# Side-chain replacements in a minibinder for methionyl-tRNA formyltransferase

The target was methionyl-tRNA formyltransferase from Actinomycetes, the enzyme that formylates the methionine on initiator tRNA. Its site combined nonpolar patches, exposed loop backbone and several basic side chains.

Target sequence: MGLRVALVSFRADLFVSLQAGCRAAGHEIVLCAVGRSSRPGGRATAGIGAKVSDVVPVMPTGVDLLLPGDVDGLVNALRGYRVDVVVVCGFSWRVPTIALAAAGLGFINIHASLLPRYRGPAPVQWALRNGDPDIGLTAHWMDERIDTGNVIVQRGGIPLPEYVTFDGLWPMLGPEIERLVADALDRAASGSRGEPQDESQATYAGALEEAYSYIDWSRPARSVHNQVRTFYFGAGIAGPFAELDGRWVRVVRTRLEPGPGVRVQCADEPIWITEAEPAAPPR

Starting binder, 67 residues: MSFYYVLDSVDDDETLEEAYDILKAYFNGKITKKEAKEMLRERGISDEDIEYLMALFWSGFLYAILR

Co-folded model of the target and the binder:
């Protein structure tokens, strides 16, 4: 007998991938939810209307969409729908123990790294910054601590395009998310409690330091290229910035192979700026 | 640590929207990090939450939560 699954996300493409994983493993989707506020009991965010408009067309036939208002409402819904497990890929609430316990087996979170590497909000950006050849995905049990719960399953070795945006990433990862979710749900149905994370291997993927917004041409060309790739991922962050011929620019794209563009010598090899935009001088 | 984490020192939605605008100005190069931190502290936001908000903005999830 399959699990009764609730899906929580903020994007239509993520809901499609989560649904596909749940169906591939033969589990029943009984509820979907989108966070309407940044925190329990908060007012609706400015973007909720657009999110609902995007998500409603991809809801499974006959499955209710919940916009939880507070912890009590979430708990009541999980109990009322007899949810065995919640799969989370994008939710802003810290989920307290009473809500975690309202699902029979608990909450599974999807994180875009091989935990415990790159805990925190910016795993993909730090993977790009560090020049990692690929990324991974982790499904882990949630507890009240963030990104630290027991690992159920991981999928690594996922190559990234040379340039990818935040919005382009999630549909590109769809097949890997589907496989991860299917495997995670099957393991949960078999009674898996997952494996504790090795704290000695943990790293944190947090904010940029201010200096990282500026290009230092005395660094290796590959490092500068990775910096440009990191900002290209974007999500509303301007940069990286450089002064070229007395003018400030935002460097949008580079390449490491000779070709069209503005050639700049780095510590070891040249790099070519293939796209840039005017920028204000730094303050 | 996660994009689903609650900010303990940000207790109303107006303050969170103001923090977003301050961080947008900082990450677009219109104000310095020192200026952004001072403005955020003036609104009662703890240093721990300032660092986490910067990470949430940098990651794209603050935009995704609010917009």

All structures, and all gains, losses and neutral effects reported here, were computational estimates rather than measurements. Each candidate carried one replacement in the binder and was compared with the reference, the best design up to that point.

## Glutamine in place of Ser59

Ser59, in the binder's third helix, lay against target Ala122 and formed a backbone hydrogen bond to target Gln125. Assuming the binder acquired glutamine here, the complex was predicted to be less stable. Gln59 kept both contacts and reached target Pro121, which binder Tyr52 no longer touched, suggesting crowding by the longer side chain.

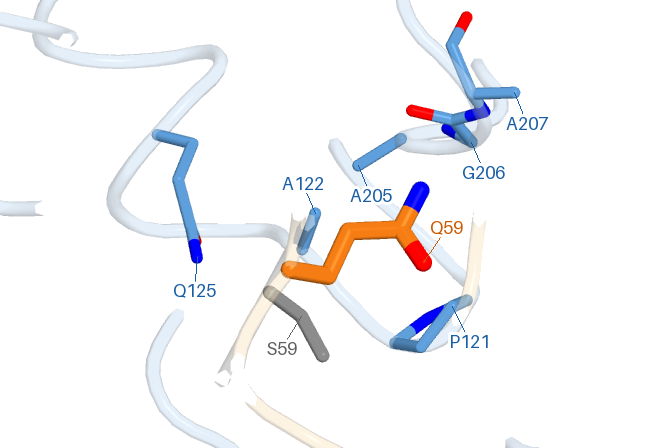
Glutamine in place of Ser59 near target Pro121, Ala122 and Gln125, with the old side chain gray, the new one orange and target residues blue. Only one of the repeated predictions is pictured each time, with dashes for its possible hydrogen bonds; some don't hold up in repeat predictions, and the text doesn't count them.

## Tyrosine in place of Ser59

When tyrosine was modeled at the same position, beside target Ala122 and Gln125, the complex was greatly destabilized. The ring added contact with target Pro121 and Gln125, but binder Tyr4 left target Trp93 and binder Glu35 lost its salt bridge to target Arg283. Accommodating the bulk probably disturbed the wider interface.

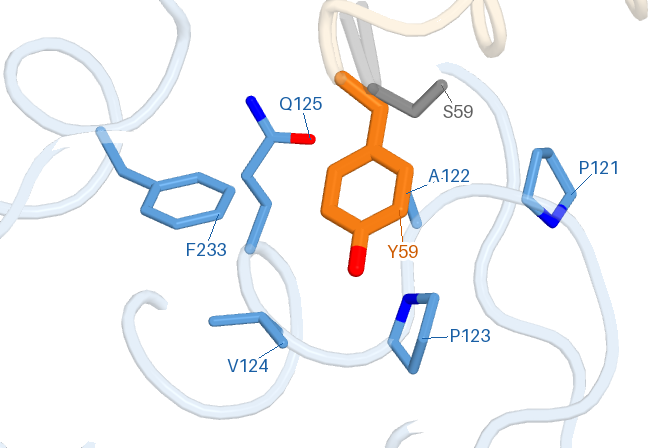
Tyrosine in place of Ser59 near target Pro121, Ala122 and Gln125.

## Tyrosine in place of Asp13

Asp13, in the first helix, formed a salt bridge with target Arg39 and a hydrogen bond to the backbone of target Arg43. With tyrosine, predicted binding stayed about level. The binder repositioned, and Tyr13 met target Ser37, Ser38 and Thr45 and hydrogen-bonded to target Lys51. The new contacts apparently offset those lost.

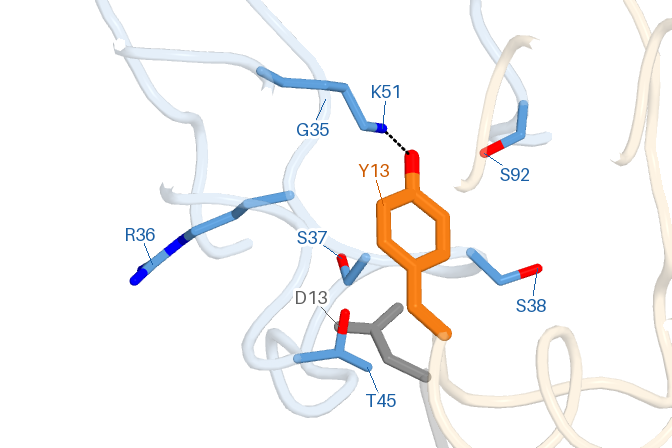
Tyrosine in place of Asp13 near target Ser37, Ser38, Thr45 and Lys51, with the old binder superimposed on the new pose.

## Aspartate in place of Ser46

Binder Ser46 lay in a loop without persistent target contact. Given aspartate here, the complex was expected to be more stable, and this candidate became the reference. Asp46 also stayed clear of the target, so contacts did not explain the gain. Aspartate often caps helices and may have steadied the start of the third.

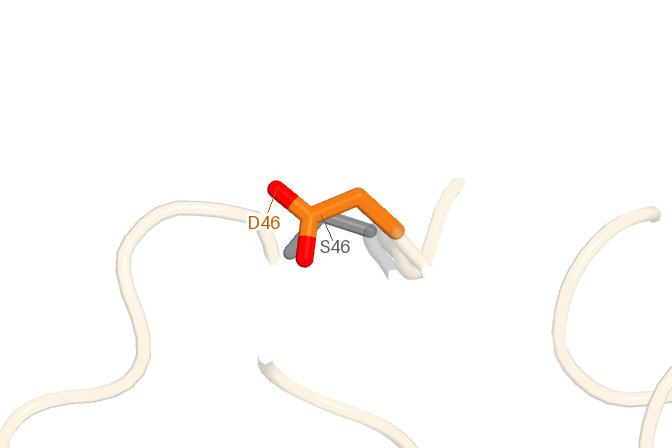
Aspartate in place of Ser46, with no target residue close enough to draw.

## Aspartate in place of Ser2

In the new reference, Ser2 of the binder's N-terminal loop hydrogen-bonded to target Asn109 and Asp147. When aspartate was modeled, the complex was essentially unaffected. Asp2 only grazed target Phe91, Met142 and Ile146, suggesting that the serine's bonds had contributed little overall.

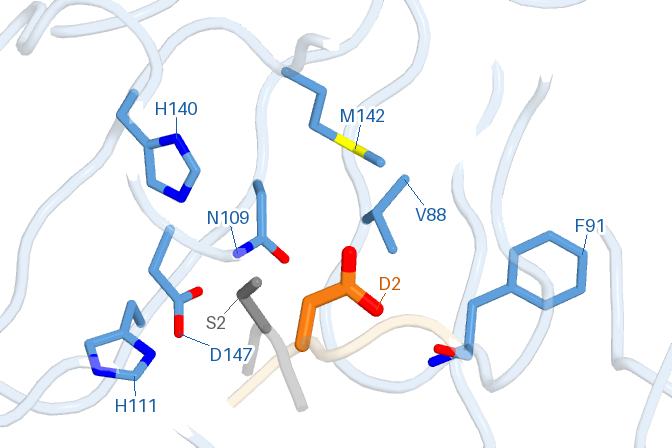
Aspartate in place of Ser2 near target Phe91, Asn109, Met142 and Asp147.

## Leucine in place of Phe27

Phe27, in the first helix, rested against target Ile237. With leucine, predicted binding fell sharply. Leu27 still reached Ile237, but binder Ala64 lost its bond to target Lys51, and binder Ile65 left target Ser38 and Ser92. These distant losses suggested that the aromatic ring helped to organize the binder.

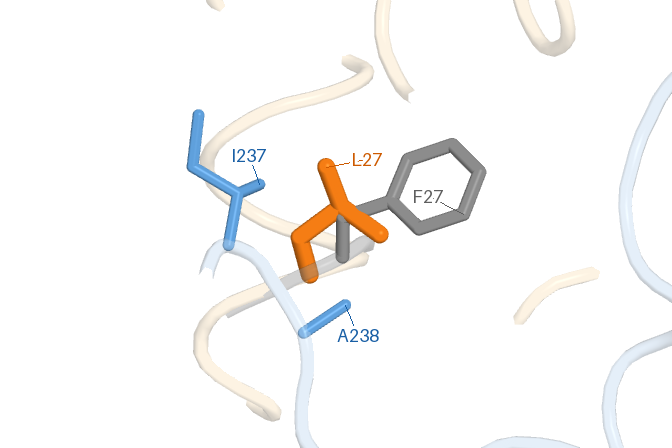
Leucine in place of Phe27 near target Ile237 and Ala238.

## Alanine in place of Lys30

Lys30, in a binder loop, formed a backbone hydrogen bond to target Arg283. Assuming alanine took its place, the complex was predicted to be about as stable as before. The bond persisted, as expected for an interaction that did not use the lysine side chain.

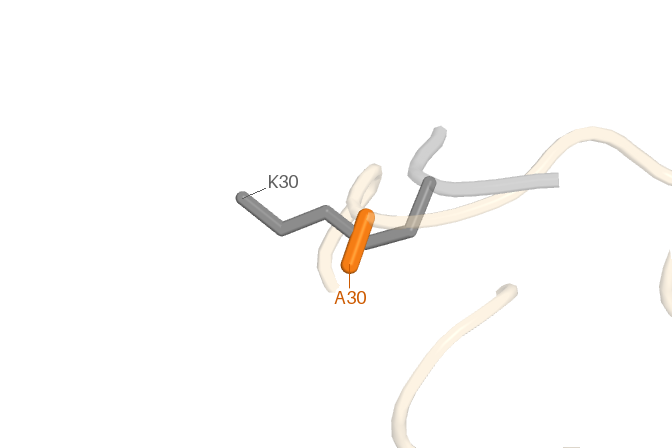
Alanine in place of Lys30, with no target residue close enough to draw.

## Valine in place of Ala55

Ala55, in the third helix, nestled against target Pro121, Gly206 and Ala207. When valine was modeled, the complex was destabilized, despite new contacts elsewhere. Val55 retained Gly206 and Ala207 but lost Pro121. A branched side chain probably fitted this close approach less well than a methyl group.

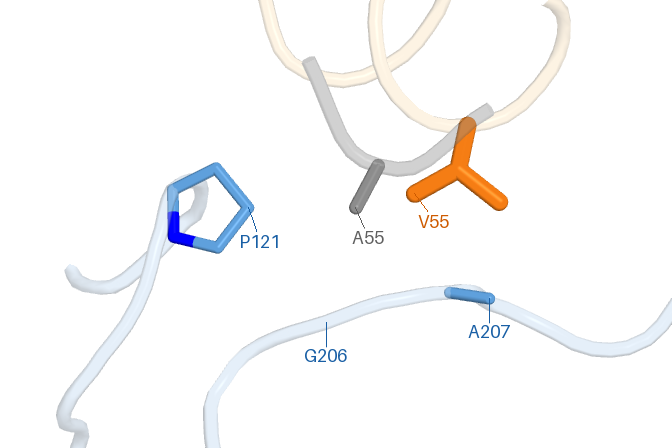
Valine in place of Ala55 near target Pro121, Gly206 and Ala207.

## Alanine in place of Leu66

Leu66, in the fourth helix, shared a backbone hydrogen bond with target Gly47. With alanine, computed binding went down. Ala66 only brushed target Thr45 and Ala46; binder Arg67 took over the Gly47 bond, and binder Ile65 lost its bond to target Lys51. The leucine side chain may have held this helix end in position.

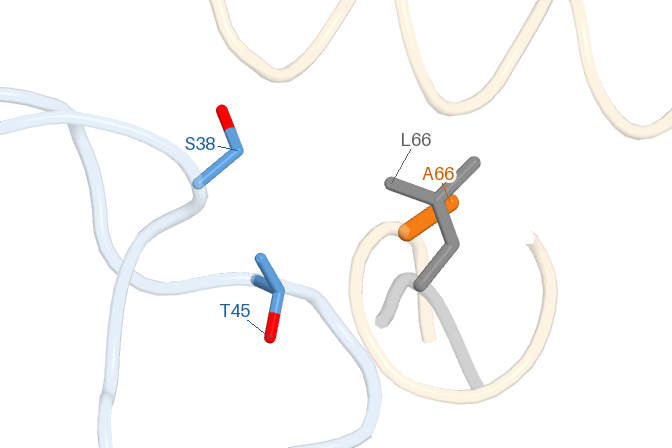
Alanine in place of Leu66 near target Ser38 and Thr45.

## Phenylalanine in place of Ser59

Ser59 still adjoined target Ala122 and Gln125. Were the binder to acquire phenylalanine here, the complex was predicted to be far less stable. The candidate could not be placed reliably on the target, so no new contacts could be assigned. Together with glutamine and tyrosine, this suggested too little room for a large residue, polar or not.

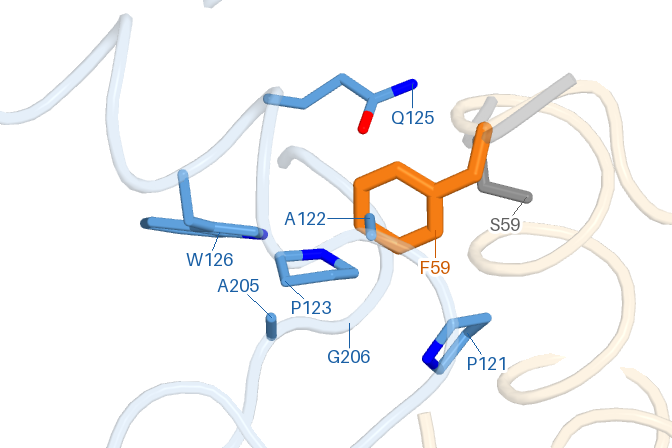
Phenylalanine in place of Ser59, superimposed on the earlier design's pose near target Pro121, Ala122 and Gln125.

## Phenylalanine in place of Trp58

Trp58, in the third helix, contacted target Ala122, Gln125, Leu208, Thr230 and Ile237. When phenylalanine was modeled, the complex was stabilized, and this candidate, retaining Asp46, became the reference. Phe58 kept those contacts except Ala122, and preserved the backbone hydrogen bond to Gln125. The smaller ring plausibly sat more comfortably in this partly nonpolar pocket.

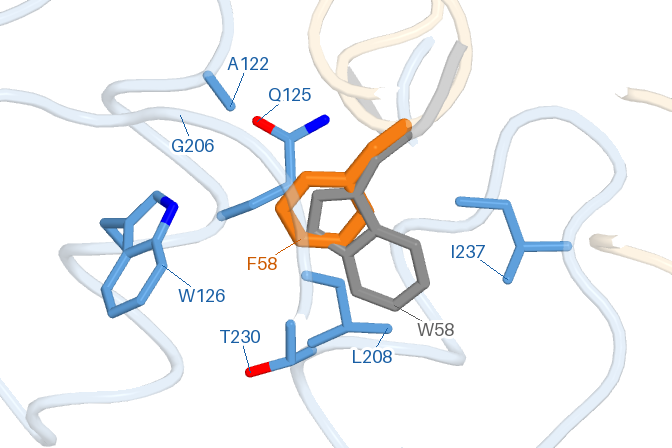
Phenylalanine in place of Trp58 near target Ala122, Gln125, Leu208, Thr230 and Ile237.

## Aspartate in place of Leu66

Leu66 now shared backbone hydrogen bonds with target Ala46 and Gly47. With aspartate, predicted binding dropped steeply. Asp66 only skimmed that loop, and binder Ile65 lost target Ser38, Lys51 and Ser92. As with alanine, removing the large nonpolar side chain seemed to loosen the helix end, and aspartate's poor helix propensity may have compounded this.

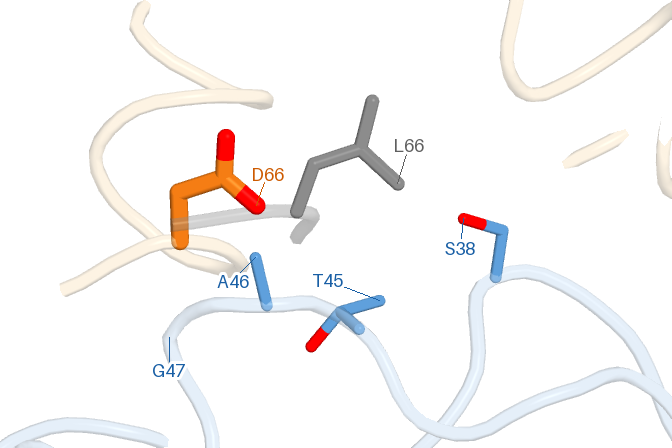
Aspartate in place of Leu66 near target Ser38, Thr45, Ala46 and Gly47.

## Histidine in place of Lys30

Lys30 still met target Arg283 through a backbone hydrogen bond. Assuming the binder acquired histidine, the complex was expected to remain about as stable. His30 kept the bond, again suggesting that the side chain mattered little.

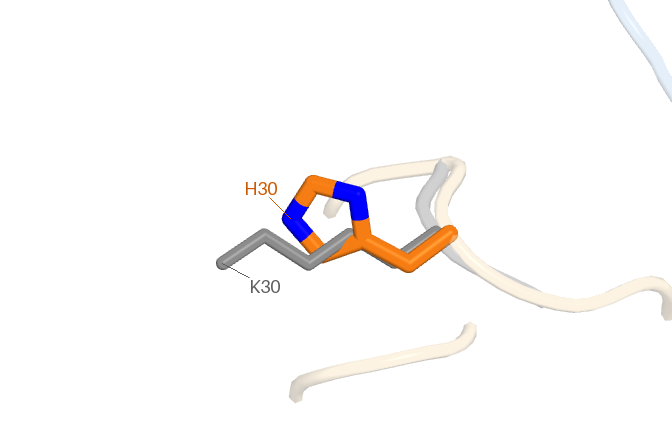
Histidine in place of Lys30, with no target residue close enough to draw.

## Tryptophan in place of Gly29

Gly29, in the same loop, made only glancing contact with target Ala238. When tryptophan was modeled, stability hardly changed. Trp29 reached target Tyr214, Phe241, Trp248, Ala280, Pro281 and Pro282, while binder Lys33 lost a backbone hydrogen bond to target Glu210. Giving up glycine's conformational freedom may have canceled the benefit of the added surface.

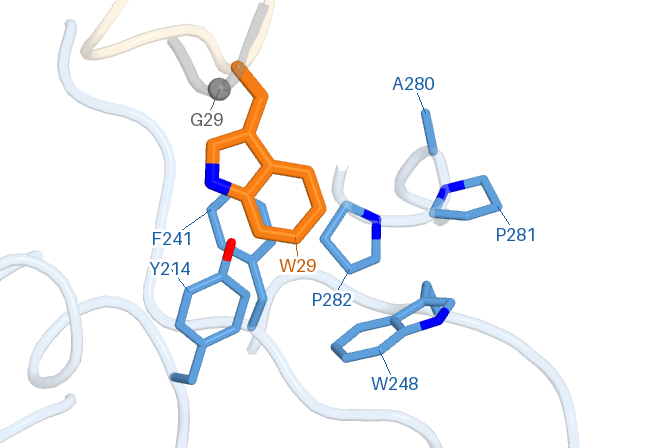
Tryptophan in place of Gly29 near target Tyr214, Phe241, Trp248 and Pro281.

## Valine in place of Ala64

Ala64, in the fourth helix, touched target Phe10 and formed a backbone hydrogen bond to target Lys51. With valine, predicted binding went up, and this candidate, retaining Asp46 and Phe58, became the reference. Val64 gave up that bond but contacted target Phe10, Arg11 and Phe166. The binder also moved: its Met1, Ser2 and Phe3 reached target Leu173, Pro121 and Leu14, respectively, while its Asp13 left target Arg39 and Arg43. Fuller nonpolar packing probably outweighed the polar losses.

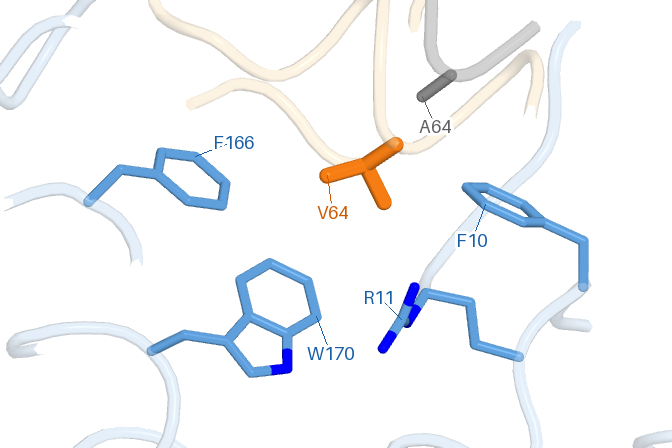
Valine in place of Ala64 near target Phe10, Arg11, Phe166 and Trp170.

## Lysine in place of Glu51

Binder Glu51, in the third helix, lightly touched target Ala207. Given lysine here, the complex was predicted to be much less stable. The lysine made the same marginal contact, so local packing did not explain the loss. Binder Asp12 lost its salt bridge to target Arg43, and binder Met1 and Phe3 left target Leu173 and Ile110. The charge reversal may have disturbed the binder or suited the site's basic residues poorly.

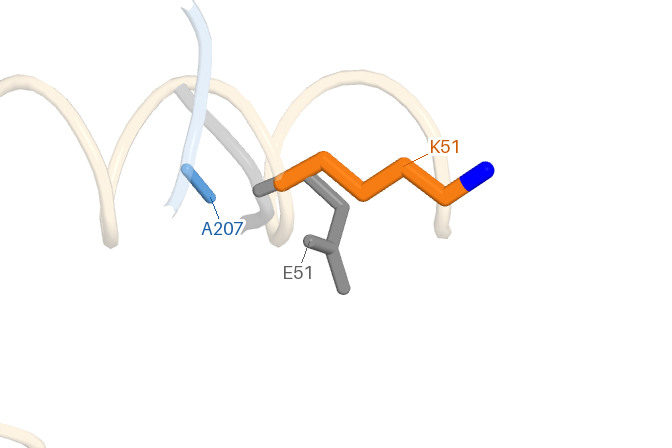
Lysine in place of Glu51 near target Ala207.

## The final design and what the target favored

The best design combined Asp46, Phe58 and Val64. It was predicted to bind far better than the starting binder, and its interface was modeled with confidence.

Final binder: MSFYYVLDSVDDDETLEEAYDILKAYFNGKITKKEAKEMLRERGIDDEDIEYLMALFFSGFLYVILR

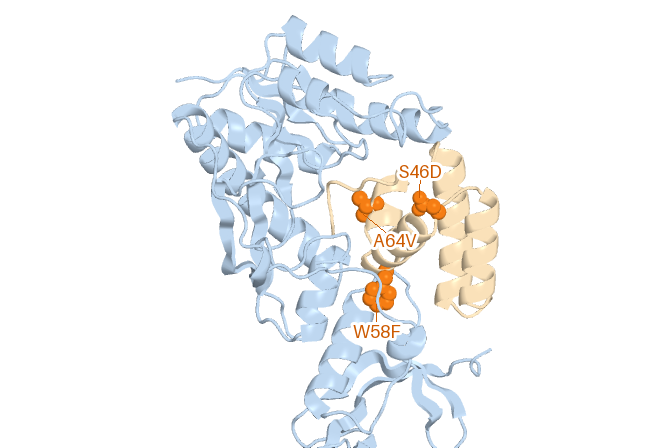
The final complex, with the target pale blue, the binder pale orange and the replaced side chains Asp46, Phe58 and Val64 as orange spheres.

The predictions favored nonpolar side chains matched to the available space: phenylalanine at binder position 58, against target Leu208, Thr230 and Ile237; valine at 64, against target Phe10 and Phe166; and phenylalanine at 27, beside target Ile237. Small residues were preferred at binder positions 55 and 59, facing target Pro121 and Ala122. Leucine was preferred at 66, although it had no persistent target contact in the final model.

Binder Met1, Phe3, Tyr4 and Phe61 covered further nonpolar surface, and the N-terminal loop paired with the backbone of target Gly90 and Phe91. Binder Asp8, Asp11, Asp12 and Glu14 formed salt bridges with target Arg39, Arg43 or Arg94. None of these binder residues was varied. Positions 2, 13, 29 and 30 tolerated the replacements tried, and acidic residues were favored at 46 and 51.

The predictions argued against bulk at binder position 59, valine at 55, leucine at 27, alanine or aspartate at 66, and lysine at 51.